A minibinder against an AsnC-family transcriptional regulator from Burkholderiaceae

Target sequence: MNLDQFDRKILSLLQADASMPMSAVGDEVGLSQSQVWRRVEKLESGGVIVRRVAILDRMKLGLTVQMFTQVKLNKHSERAGEKFKAAVEQYPEVVEIHTILGNVDFLLRIVTVDLNAYSKLLADRLSSLPMVQEVHTLISLSSEPGRRGLPVFLPG

Starting binder, 67 residues: HSSFSKKRRKKLRLSIYEGIYESLYQFFKILEKNPDDGDSKERIKKIREDLENLKEWIEELKKELKQ

Predicted complex (target, then binder):
Amino acid sequence: MNLDQFDRKILSLLQADASMPMSAVGDEVGLSQSQVWRRVEKLESGGVIVRRVAILDRMKLGLTVQMFTQVKLNKHSERAGEKFKAAVEQYPEVVEIHTILGNVDFLLRIVTVDLNAYSKLLADRLSSLPMVQEVHTLISLSSEPGRRGLPVFLPG
Amino acid sequence: HSSFSKKRRKKLRLSIYEGIYESLYQFFKILEKNPDDGDSKERIKKIREDLENLKEWIEELKKELKQ
């Protein structure tokens, strides 16, 4: 899908405030409301805009512990990667799963209410998986508020 | 068997807790040297509590593994 500069301006505005009225978007980018509507429909149907969701503050939800957990699997296990991913996808505390090509096989983002809850997840679930060889935990000490979204003006 | 798997899982947990302790302790030392505004006292208190809990869990796992 080819994006022009109007599409990229629209994406920038909607990524910052998805509730922005189409007329206001049009005023900002120099298009009529109907032109904006058509472009947004194309961006949604083409999958550039996946969905519109609320972005939540985990600290205000009491999810004060965030871990970036590196996992290395035992190479002796057939289909170990598929089995591992299927297992951790069942854990609501695991909010991101990344398959890594490097010294480890997976990077997980895990959020819990406290260290004791993380300990339970570790003891009852993650450490019990037979394909898991090593686990290295990187503690997230802070999250920067107001992080911008994706860099929609970079050439693609 | 089952005993072997249980010991392996305890070693993995110990390794994880020791890693968390080391990282959190280094951050704690940084905060003590360069305290921020009003947030620093609460963060330092919470981190100190977490370090104490981790230390207890590490010691208990070490005792269990020595048996």
């Amino acid at each position: 899908m080819n994006l022009d500069q109007f599409d990229r301006k629209i994406l920038s505005l909607l990524q910052a405030d998805a509730s922005m009225p189409m007329s206001a978007v049009g005023d900002e980018v120099g298009l009529s409301q109907s032109q904006v509507w058509r472009r947004v429909e194309k961006l949604e149907s083409g999958g550039v805009i996946v969905r519109r969701v609320a972005i939540l503050d985990r600290m205000k939800l009491g999810l004060t512990v965030q871990m970036f957990t590196q996992v290395k699997l035992n190479k002796h296990s057939e289909r170990a990667g598929e089995k591992f991913k299927a297992a951790v996808e069942q854990y609501p505390e695991v909010v991101e799963i990344h398959t890594i090509l490097g010294n480890v096989d997976f990077l997980l983002r895990i959020v819990t209410v406290d260290l004791n809850a993380y300990s339970k997840l570790l003891a009852d679930r993650l450490s019990s998986l037979p394909m898991v060889q090593e686990v290295h935990t990187l503690i997230s000490l802070s999250s920067e508020p107001g992080r911008r979204g994706l860099p929609v003006f970079l050439p693609g | 068997h089952s005993s072997f798997s249980k010991k392996r899982r305890k070693k993995l947990r110990l390794s994880i807790y020791e890693g968390i302790y080391e990282s959190l302790y280094q951050f704690f030392k940084i905060l003590e040297k360069n305290p921020d505004d009003g947030d620093s006292k609460e963060r330092i208190k919470k981190i100190r509590e977490d370090l104490e809990n981790l230390k207890e869990w590490i010691e208990e796992l070490k005792k269990e593994l020595k048996q």

The site comprised a helical stretch of the target from Leu115 to Ser128, a loop through Pro130, and a strand running past Val135 and Ile139 toward Leu141. The binder lay against it mainly through its first helix, while Arg43, Asp50, Leu54 and Trp57 reached it from the second. All structures and binding outcomes here were computed, not measured.

Candidate 1. R9K, R13P and I16T were evaluated together and greatly hurt predicted binding. In the parent sequence, Arg9 had rested on target Ser127 and Ser128, Arg13 on Ala123, and Ile16 on Leu122 and Val135. The candidate could not be placed reliably. Proline may have disrupted the helix, though no change was isolated.

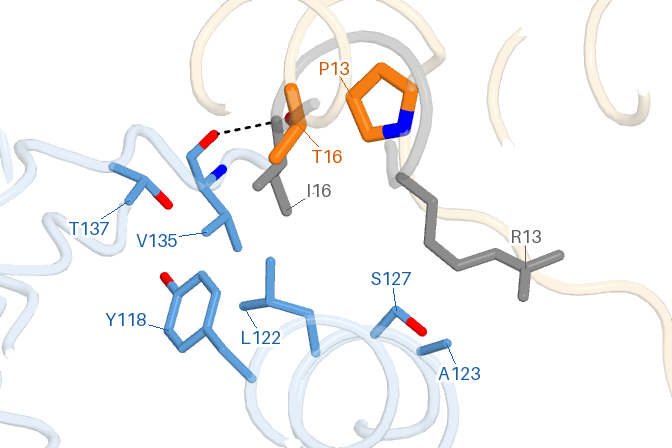
I16T and R13P near target Leu122, Ala123 and Val135, with old side chains gray, new ones orange and target residues blue. In every panel, a dashed line is a polar contact in that particular model; only those that persist from model to model count as bonds in the text.

Candidate 2. With S23A, predicted binding improved on the parent sequence. Ser23, in the first helix, had only grazed target Ile139, whereas alanine packed against it, plausibly because a helix-favoring methyl group suited that nonpolar neighbor. Binder Arg13 also gained a hydrogen bond to the target's Ala123 backbone, and binder Ile30 reached Leu141. S23A was kept.

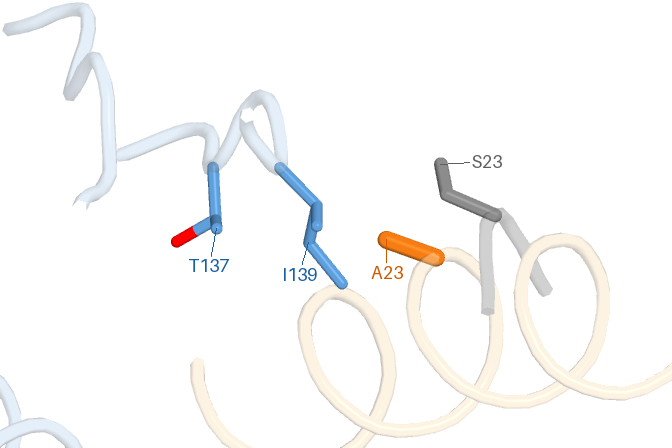
S23A beside target Thr137 and Ile139.

Candidate 3. R8D with R13L appeared detrimental to predicted binding. Leucine packed on target Leu122 and Ala123 but could make neither Arg13's backbone hydrogen bond nor its salt bridge to target Asp124, a likely cost. Asp8 gave up Arg8's light contact around target Pro130. The pair was dropped.

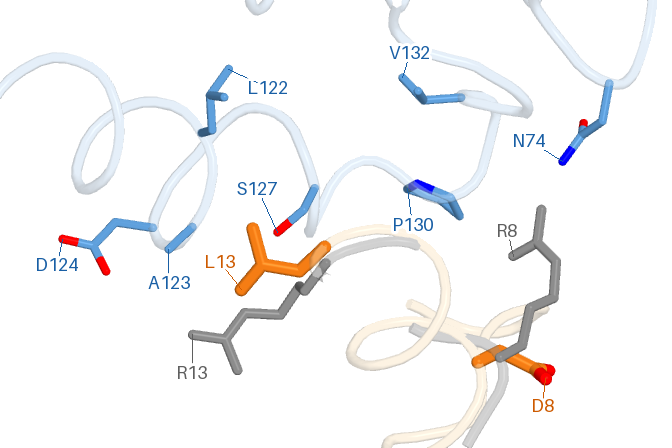
R13L and R8D with target Ala123, Asp124 and Pro130.

Candidate 4. After S5E, predicted binding was about unchanged. Neither serine nor glutamate held a steady target contact from this spot near the binder's N-terminus. Binder Ile30 slipped off target Leu141 without evident cost, and the parent sequence stood.

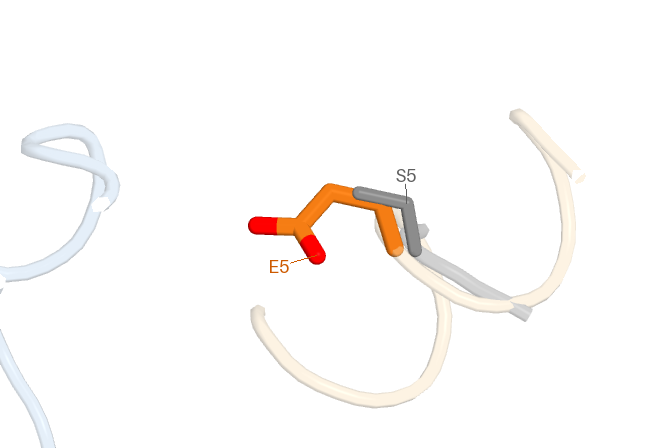
S5E, with no target residue near enough to draw.

Candidate 5. The L24V and K46Q variant was predicted to enhance affinity. Leu24 had brushed target Leu115 and Ile139, while the shorter valine settled on Leu115, perhaps a neater hydrophobic fit. Position 46, in the second helix, stayed clear of the target, and binder Tyr17 lost target Ser119. Both changes were carried forward, their contributions unresolved.

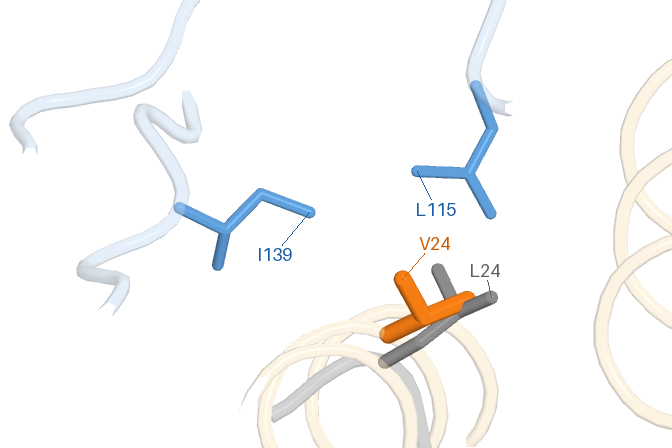
L24V with target Leu115 and Ile139.

Candidate 6. With L12Q, Y17F and I20V, the binder was expected to be far looser than the parent sequence, and its pose shifted. Leu12 had packed on target Ser127 and Glu134, but glutamine merely grazed Ser127. Val20 kept target Tyr118 while losing Leu115 and Ser119. Phe17 spread from target Ala123 onto Ser119 and Lys120. Reduced hydrophobic bulk at 12 and 20 may have unseated the helix. The set was discarded.

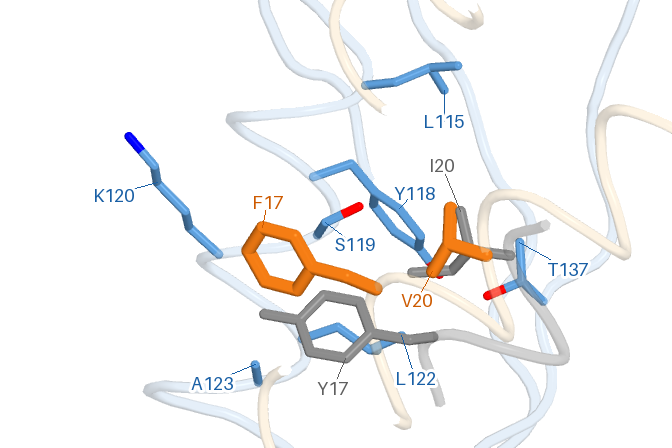
I20V and Y17F with target Leu115, Tyr118, Ser119 and Ala123.

Candidate 7. Y17F, V24L and E56K were evaluated together and severely hurt predicted binding. Phe17 again added target Ser119 to Ala123, the restored Leu24 traded target Leu115 for Ile139, and position 56 stayed out of contact. Binder Arg13 lost its salt bridge. Y17F recurring in a steep decline suggested that the tyrosine hydroxyl mattered, but it was never tested alone. None was kept.

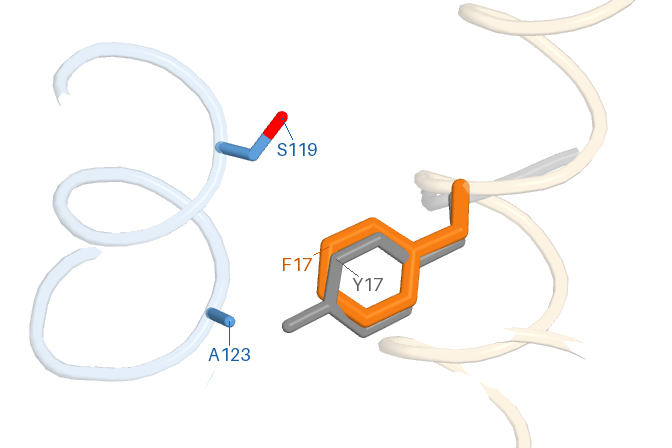
Y17F beside target Ser119 and Ala123.

Candidate 8. With I16L and L54D, predicted binding deteriorated sharply, and no dependable pose emerged. Ile16 had fitted against target Leu122 and Val135, while Leu54, in the second helix, had lightly touched target Leu115 and Ser119. Altered branching at 16 or a charge in a hydrophobic position at 54 could have been responsible. Both were discarded.

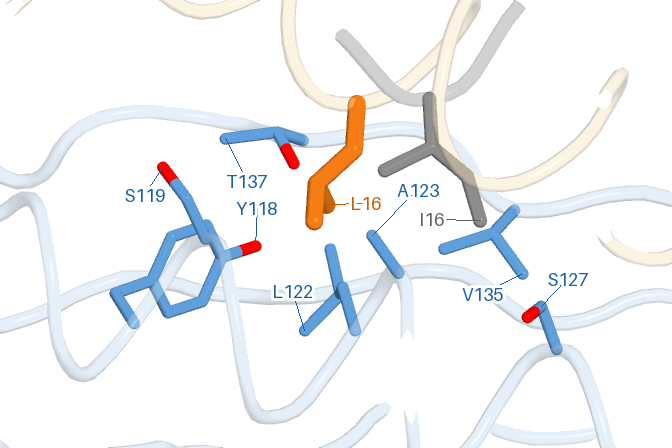
I16L, with the variant laid onto the earlier design's pose, near target Leu122 and Val135.

Candidate 9. I20F with I30V appeared harmful to predicted binding. Phenylalanine kept Ile20's contacts with target Leu115, Tyr118 and Ser119 and added Leu122 and Thr137, while Val30 stayed on target Leu141. Binder Tyr17 gained hydrogen bonds to the target backbone, but Leu12 lost its packing and Arg13 its salt bridge. The ring may have displaced the neighboring turns. The parent sequence stood.

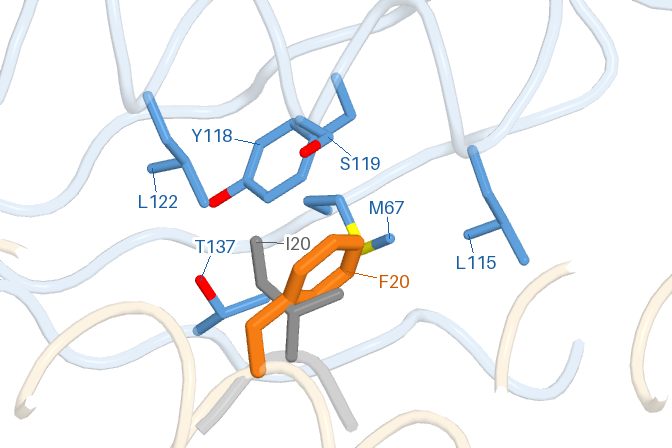
I20F among target Leu115, Tyr118, Leu122 and Thr137.

Candidate 10. After E56G and W57T, predicted binding improved. In the second helix, Trp57 had skimmed target Asn116 and Ser119, but threonine made no steady contact, nor did either residue at 56. Binder Ile16 gained target Ala123, and Tyr17 regained Ser119. Removing the bulky indole may have let the first helix settle, though neither change was isolated. Both were kept.

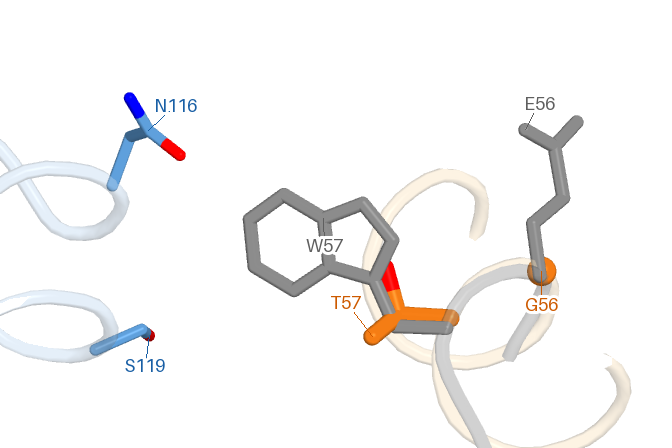
W57T and E56G with target Asn116 and Ser119.

Candidate 11. Y17W was predicted to reduce affinity. Tryptophan packed on target Ser119 and Ala123, as tyrosine had, but binder Ile16 lost Ala123. The larger ring may have crowded this patch of small side chains, or the hydroxyl may have been missed. Tyr17 stayed.

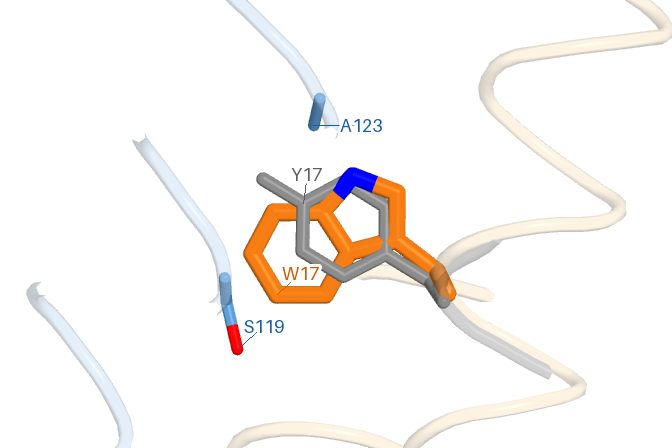
Y17W against target Ser119 and Ala123.

Candidate 12. With R13K, I20L and V24F, the binder was expected to be much looser than the parent sequence. Lys13 still touched target Ala123 but lost arginine's hydrogen bond and salt bridge. Leu20 added target Thr137, and Phe24 extended beyond target Leu115 to Met67 and Ile139. The broader packing apparently did not offset the polar losses, or itself fitted poorly. All were dropped.

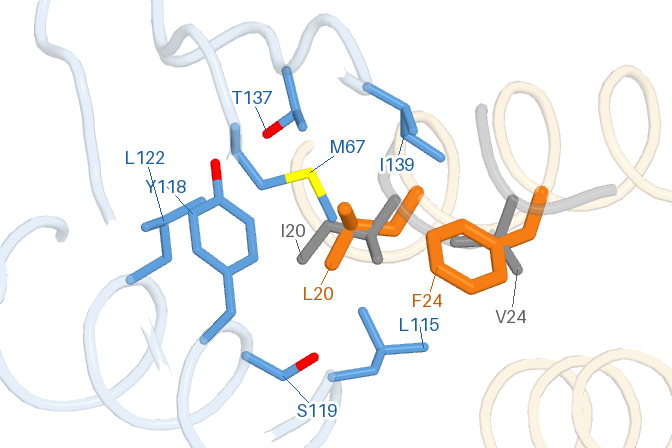
I20L and V24F with target Met67, Leu115, Thr137 and Ile139.

Candidate 13. R13S and I20Q were evaluated together and greatly hurt predicted binding. Ser13 only grazed target Ala123 and Ser127, losing Arg13's polar contacts. Gln20 hydrogen-bonded to target Ser119 but left Leu115, and an amide was probably a poor substitute for isoleucine in this hydrophobic patch. Neither was kept.

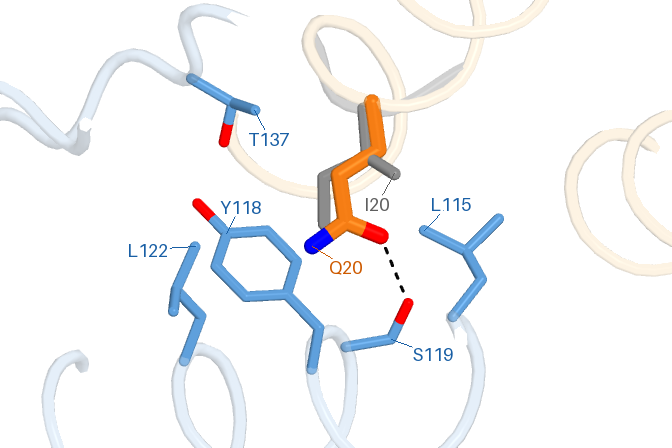
I20Q with target Leu115, Tyr118 and Ser119.

Candidate 14. With S5E, K11R and E22A, predicted binding improved on the parent sequence. Glu5 now brushed target Pro130, while positions 11 and 22 stayed out of contact. Binder Arg8 packed on Pro130 and hydrogen-bonded to the backbones of target Ser127 and Val132. S5E alone had been neutral in an earlier parent sequence, and the gain may have come indirectly, through better positioning of Arg8. All were carried forward.

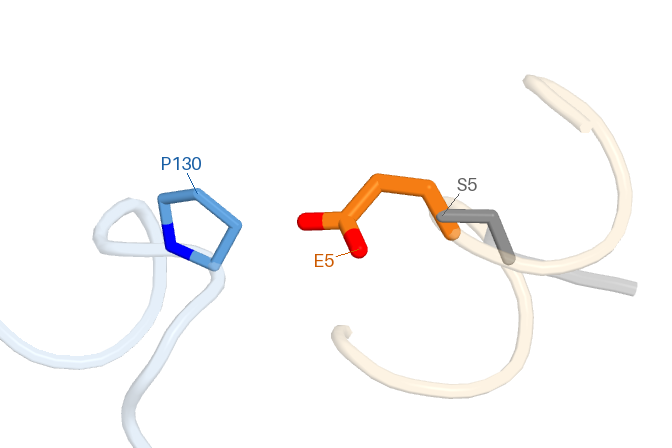
S5E near target Pro130.

Candidate 15. I30Y with S40N appeared inconsequential for predicted binding. Tyrosine packed on target Leu141 as isoleucine had, suggesting room at this edge of the site. Position 40, in the second helix, had no steady target contact before or after. The parent sequence stood.

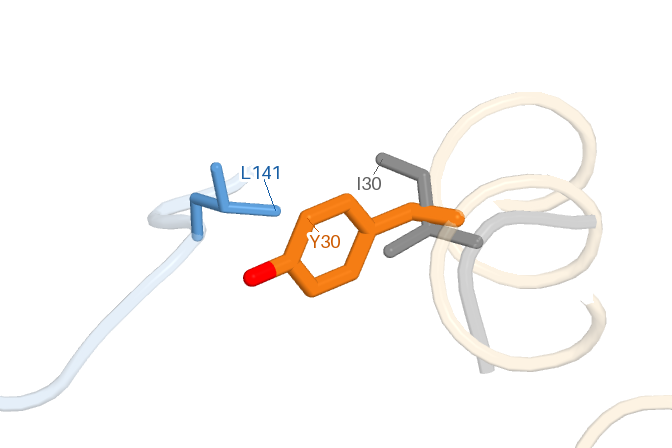
I30Y beside target Leu141.

Candidate 16. After R9Y, R13K and F27N, predicted binding was reduced. Tyr9 kept packing on target Ser127 and Ser128 but exchanged Arg9's hydrogen bonds to Ser127 and the Asp124 backbone for one to the Ala123 backbone. Lys13 retained the salt bridge but lost the backbone hydrogen bond. Asn27, like Phe27, touched target Ile139 and Leu141. Binder Arg8 also loosened, so a weakened polar network was a plausible cause. The set was dropped.

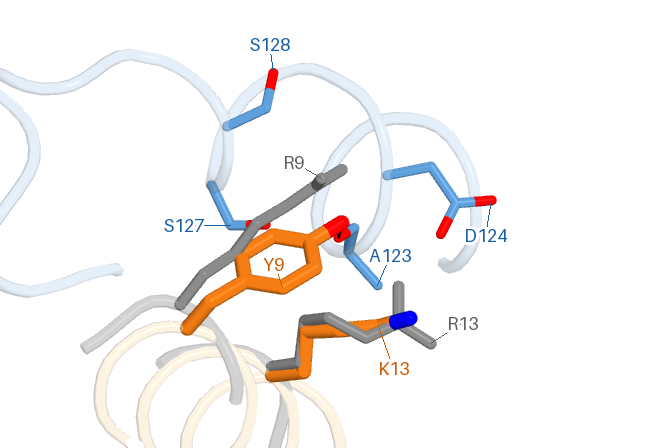
R9Y and R13K with target Ala123, Asp124, Ser127 and Ser128.

Candidate 17. I16T was predicted to reduce affinity drastically. Threonine stayed on target Leu122 and Ala123 and hydrogen-bonded to Ser127, but lost Val135. Binder Arg8 and Arg9 each lost a hydrogen bond to the target backbone. With leucine also present in a poor candidate, this position seemed to need isoleucine's nonpolar bulk and possibly its exact shape. Ile16 stayed.

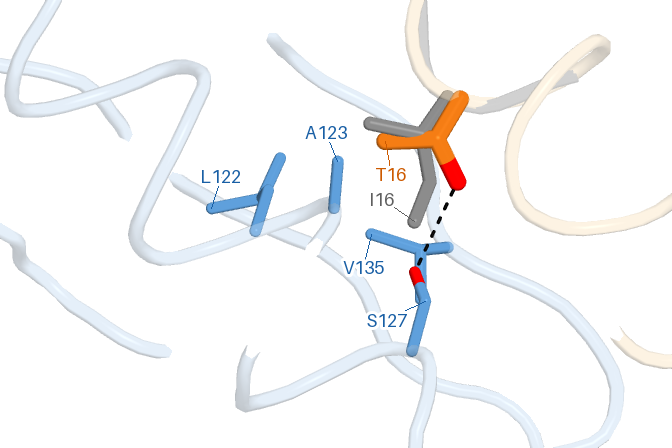
I16T among target Leu122, Ala123, Ser127 and Val135.

The best design was candidate 14, carrying S5E, K11R, E22A, S23A, L24V, K46Q, E56G and W57T. It had a confidently modeled interface and was predicted to bind far better than the starting binder.

Final sequence: HSSFEKKRRKRLRLSIYEGIYAAVYQFFKILEKNPDDGDSKERIKQIREDLENLKGTIEELKKELKQ

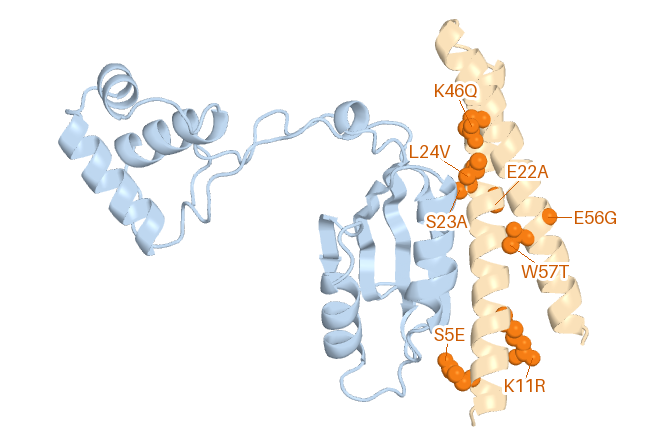
The final complex, with the target pale blue, the binder pale orange and side chains differing from the start as orange spheres.

The predictions favored a helix with a closely fitted hydrophobic face: binder Ile16 against target Leu122, Ala123 and Val135, Ile20 against Leu115 and Tyr118, and Leu12 against the Val132 and Glu134 region. Small nonpolar residues suited binder positions 23 and 24, facing target Ile139 and Leu115. Tyrosine was preferred at 17, and Phe27 and Ile30 covered target Leu141, with position 30 apparently tolerant. Binder arginines at 8, 9 and 13 hydrogen-bonded to the target backbone between Ala123 and Val132, with Arg13 also pairing with Asp124.

The predictions argued against threonine at binder position 16 and tryptophan at 17. Less directly, since the changes came in groups, they disfavored replacing those arginines, putting proline in the first helix, altering Ile20, and making Leu12 or Leu54 polar. Extra bulk that broadened packing repeatedly accompanied weaker predicted binding when Arg13's polar contacts were also lost.